Side-chain replacements in a nanobody against a bacterial deaminase

The target is 2-iminobutanoate/2-iminopropanoate deaminase from Negativicoccus succinicivorans.

Target sequence: MANIITDQAPAAVGPYVQGKTANGWCYVSGQLGLDPATGELPNDAVAQLVQALTNAAAILEAAGLSKEDIVKVTLYITDMGGFQTLNEAYAEFFGATKPARTCVEVSALPKGGAVVVDVIAYDEGAQ

Starting nanobody, numbered sequentially along the chain: EVQLVESGGGVVQPGGSLRLSCAASGFTISEFNLYWYRQAAGIERELIASILVNGSTAYVDSVKGRFTISRDNSENTMYLQMNSLRAEDTGLYYCTAREPSSPFSTGGKSPRYWGQGTLVTVSS

All structures and binding outcomes here are computed predictions, and none has been measured.

The first trial is Asn33Gln/Phe104Gly/Thr106Ser. In the binder, Asn33 of CDR1 hydrogen-bonds to target Glu61, while Phe104 and Thr106 of CDR3 have no stable partner. Predicted affinity increases greatly, and this design becomes the reference, the running best on which later trials build. Gln33 keeps the bond, Gly104 and Ser106 brush the target, and binder Ser105 pairs its backbone with target Ala96, although binder Arg45 and Ser101 lose hydrogen bonds. Smaller side chains may let CDR3 settle closer, but no replacement can be credited alone.

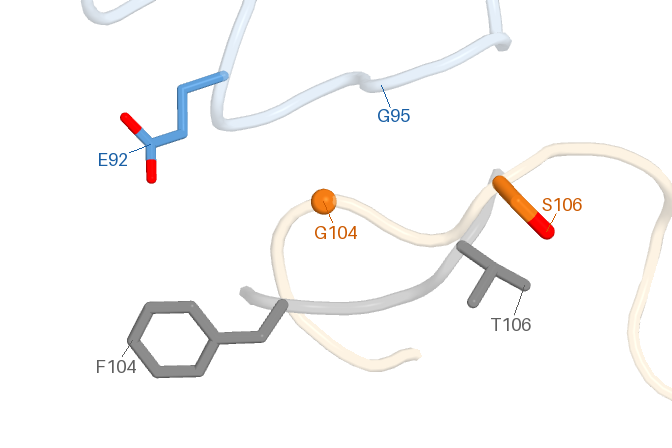
Phe104Gly/Thr106Ser near target Glu92 and Gly95, with old side chains gray, new ones orange and target residues blue. In every panel, a dashed line is a polar contact in that particular model; the text goes by what most predictions agree on, which may be fewer bonds.

Next comes Asn54Val/Gly108Arg. Asn54 in CDR2 hydrogen-bonds to target Gln8, and Gly108 in CDR3 grazes target Glu68. Computed binding goes down sharply. Valine rests against Gln8 but cannot supply the polar bond, and arginine still only grazes Glu68, so the loss probably goes uncompensated.

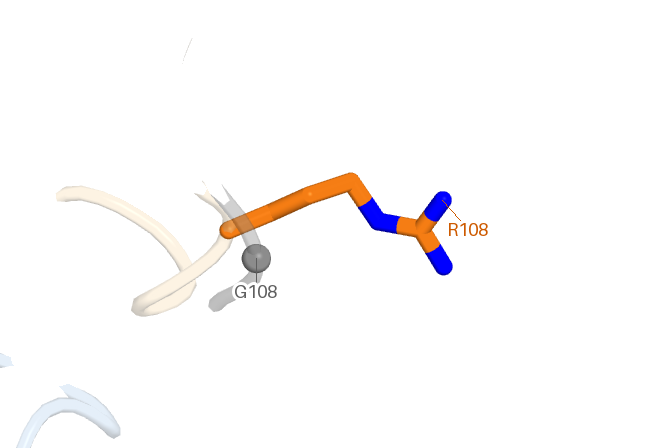
Gly108Arg, with no target residue close enough to draw.

Gln33Asn/Ser102Gly shortens the binder side chain bonded to target Glu61 and replaces a CDR3 serine whose backbone bonds to target Lys67. The pair is predicted to weaken binding greatly. Asn33 still reaches Glu61, but Gly102 loses its bond, and binder Ser105 no longer pairs with target Ala96. Either replacement could have unsettled CDR3.

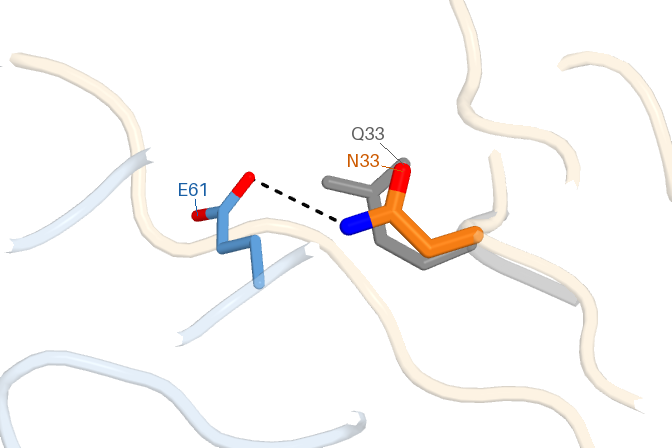
Gln33Asn beside target Glu61.

Ala58Val enlarges a CDR2 residue in light contact with target Ile5 and Ala62. The result is expected to be a much weaker binder. Valine also brushes target Ile4, while binder Ser56 loses its hold on target Asp7 and Gln8. Despite bonds gained elsewhere, the branched side chain seems to push CDR2 away from the target's N-terminal segment.

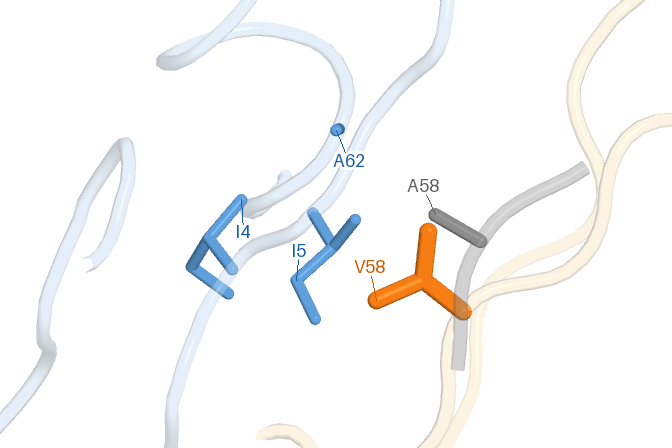
Ala58Val with target Ile4, Ile5 and Ala62.

Ser105Pro/Ser110Arg acts on CDR3, where Ser105 bonds to target Glu68 and the Ala96 backbone, and Ser110 has no lasting contact. Predicted affinity increases, making this the reference. Pro105 lies against target Glu92, and Arg110 skims Glu68. Binder Gly104 and Ser106 gain bonds to target Lys67 and Glu68 respectively, though framework Tyr37 loses its bond to target Asp123. Proline may stiffen a useful loop shape, and arginine may suit the acidic surroundings.

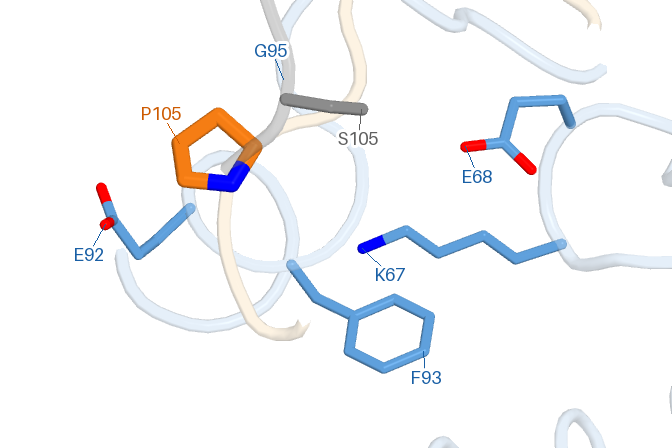
Ser105Pro among target Lys67, Glu68, Glu92, Phe93 and Gly95.

Ser102Gly now comes alone, at the binder position whose backbone bonds to target Lys67. Computed binding is essentially unchanged, and the reference keeps serine. Glycine makes the same bond, which needs no side chain. This points to Gln33Asn as the cause of the earlier loss, although CDR3 has changed since then.

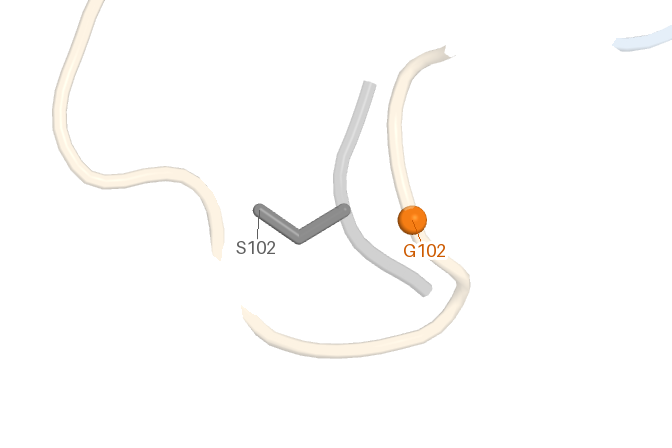
Ser102Gly, with no target residue within drawing range.

In Tyr35Asn/Ser56Gly, the CDR1 tyrosine being replaced bonds to the backbone of target Glu61 and covers Gly64, while the CDR2 serine bonds to target Asp7 and leans on Gln8. The combination is computed to be highly unfavorable. The binder can no longer be placed reliably, so new contacts are unknown. Asparagine probably lacks the ring's reach, and glycine has no hydroxyl to offer.

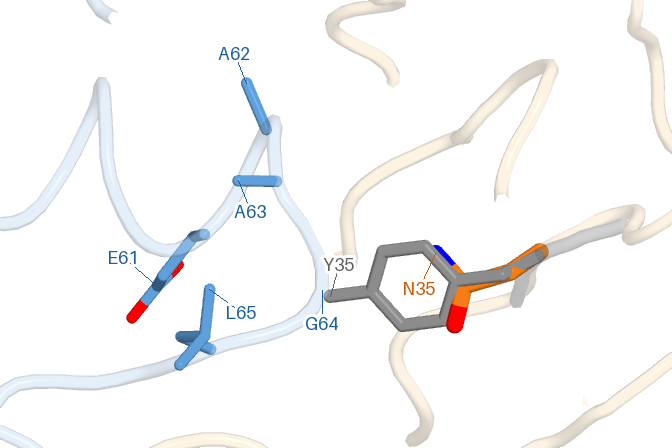
Tyr35Asn beside target residues Glu61 through Leu65.

Tyr35His/Asn54Ser puts a different ring at the same site and shortens the binder's partner for target Gln8. Predicted affinity decreases steeply, again without a trustworthy bound structure. Histidine may be too short to reach the backbone as tyrosine's hydroxyl does, though neither trial isolates position 35.

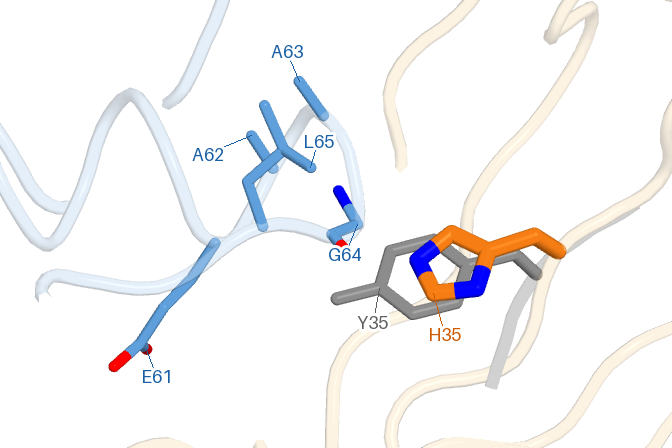
Tyr35His beside target residues Glu61 through Leu65.

Ser56His changes only the binder serine that meets target Asp7 and Gln8. It is predicted to weaken binding. Histidine hydrogen-bonds to both residues and stays packed against Gln8, so the contacts do not explain the decline.

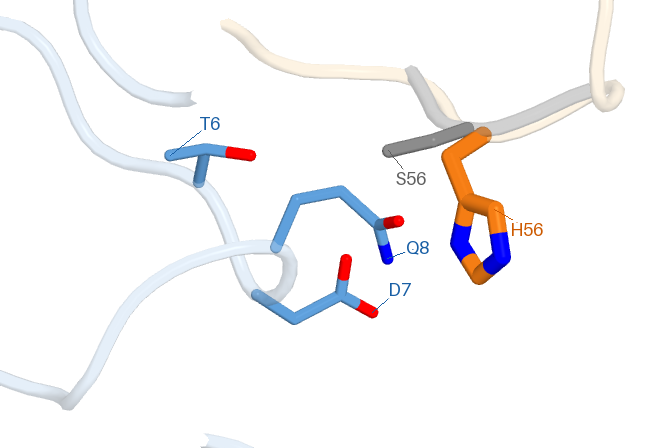
Ser56His with target Thr6, Asp7 and Gln8.

Ser56Arg/Ser101Ile/Arg112Gln alters that serine along with CDR3. Binder Ser101 rests on target Lys67 and bonds to Glu68. Binder Arg112 forms a salt bridge with target Asp123, bonds to the Gly64 backbone and contacts Ala126. Computed binding goes far down, and no dependable arrangement emerges. Losing arginine's charge and the small hydroxyl side chains could all contribute.

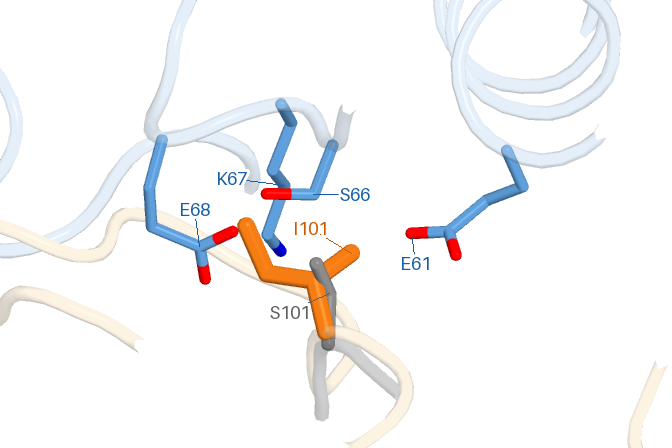
Ser101Ile, laid onto the reference pose, near target Glu61, Ser66, Lys67 and Glu68.

Ser50Lys/Ser101Asp/Arg112Tyr revisits those CDR3 positions and adds CDR2's Ser50, which sits against target Ala62 and bonds to its backbone. This design is expected to bind much more weakly, and its placement is uncertain. Lysine may crowd Ala62, aspartate may repel target Glu68, and tyrosine cannot replace a salt bridge.

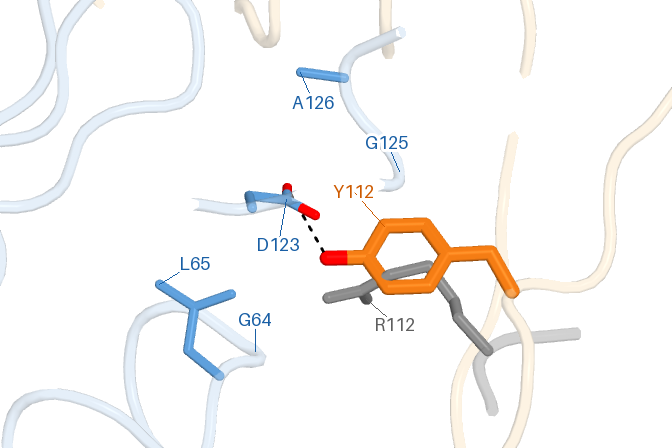
Arg112Tyr with target Gly64, Leu65, Asp123, Gly125 and Ala126.

Gly107Thr adds a side chain at a CDR3 position with no persistent target contact. It is computed to be favorable and joins the reference. Thr107 lightly meets target Ala96, and binder Arg110 now packs against target Glu68, while binder Ser50 loses its packing on target Ala62. With so little direct contact, threonine may help mainly by restricting the loop's flexibility.

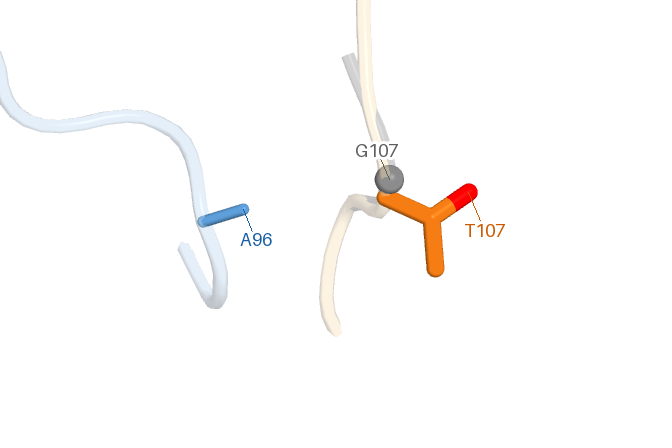
Gly107Thr beside target Ala96.

Thr28Ser/Ala58Val/Ser102Gly spans all three binder CDRs. Thr28 has no regular partner, Ala58 brushes target Ile5 and Ala62, and Ser102 bonds through its backbone to target Lys67. Predicted affinity decreases greatly, leaving no reliable complex to inspect. Valine is the likeliest cause, since alone it is strongly unfavorable in the predictions while Ser102Gly is neutral.

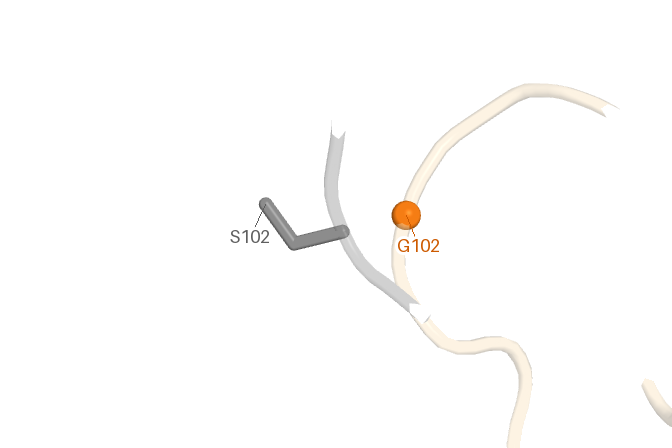
Ser102Gly, laid onto the reference pose, with no target residue near enough to draw.

Gln33Arg/Pro105Tyr/Arg112Ser replaces the binder's glutamine at target Glu61, its proline on target Glu92 and its arginine at target Gly64 and Asp123. Together they are predicted to weaken binding severely. Arg33 lies against Glu61 but bonds instead to the backbone of target Leu65, Tyr105 only skims target Gly95 and Ala96, and Ser112 holds nothing. Binder Gly104 and Ser106 also lose hydrogen bonds, suggesting that CDR3 gives up both its fit and a charged anchor.

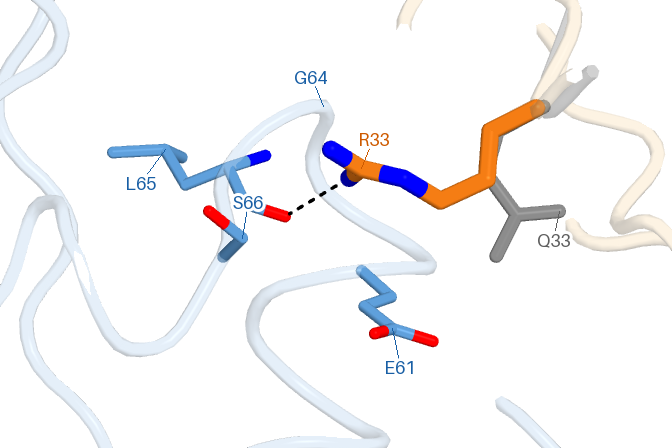
Gln33Arg with target Glu61, Gly64, Leu65 and Ser66.

Gln33Asn/Arg98His shortens the binder's partner for target Glu61 and replaces the CDR3 arginine salt-bridged to target Asp69. Computed binding goes down markedly. His98 finds no stable partner, Asn33 now grazes target Glu92, and binder Glu44, Ser50 and Leu52 lose contacts. The whole nanobody appears to have shifted.

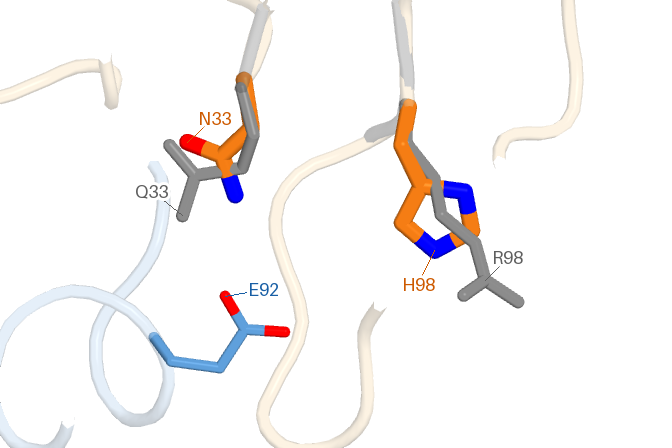
Gln33Asn/Arg98His near target Glu92, with the reference binder laid onto the new pose.

Arg98His alone changes the binder's partner in that bridge to target Asp69. It is computed to be very unfavorable, with no credible placement on the target. Histidine is shorter and mostly uncharged, so it probably cannot sustain the bridge, which could also explain the preceding result.

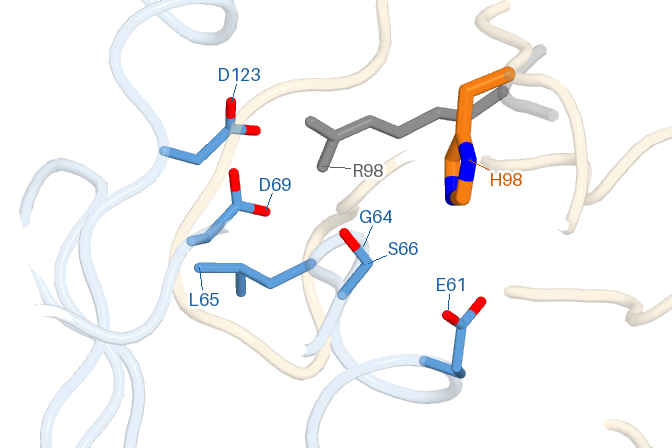
Arg98His, laid onto the reference pose, with target Glu61, Gly64, Leu65, Ser66, Asp69 and Asp123.

The best design therefore carries Asn33Gln/Phe104Gly/Ser105Pro/Thr106Ser/Gly107Thr/Ser110Arg and is expected to be a far stronger binder than the start, with a confidently predicted interface.

Final sequence: EVQLVESGGGVVQPGGSLRLSCAASGFTISEFQLYWYRQAAGIERELIASILVNGSTAYVDSVKGRFTISRDNSENTMYLQMNSLRAEDTGLYYCTAREPSSPGPSTGKRPRYWGQGTLVTVSS

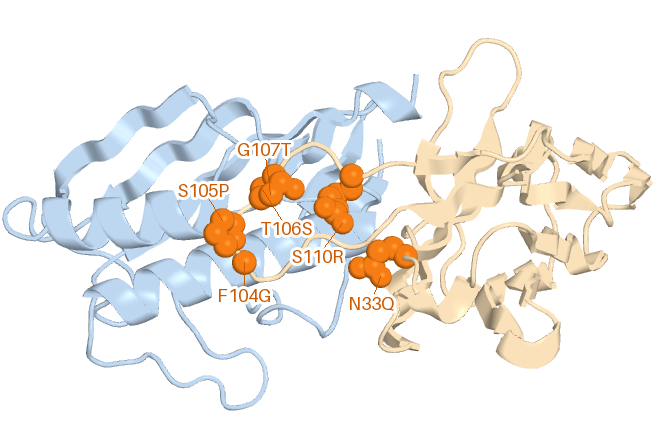
The final complex, with the target pale blue, the binder pale orange and side chains that differ from the start as orange spheres.

Against this target, the predictions favor long, positive side chains facing its acidic residues: binder Arg98 at target Asp69 and, on evidence from combined replacements only, binder Arg112 at target Asp123. Around target Glu61, they favor the amide of binder Gln33 and the ring and hydroxyl of Tyr35. In CDR2 they favor compact residues, with polar Asn54 and Ser56 along target Asp7 and Gln8, and Ser50 and Ala58 beside target Ala62.

The predicted gains center on binder positions 104 to 107, where glycine, proline, serine and threonine appear to shape CDR3 against target Lys67, Glu68 and the stretch from Glu92 to Thr97, with binder Arg110 also resting on Glu68. The predictions argue against adding bulk at binder positions 56 and 58, shortening 33 or 35, and removing the charge at 98 or 112. Of these cautions, those at 56, 58 and 98 are the firmest, because each rests on a replacement made alone.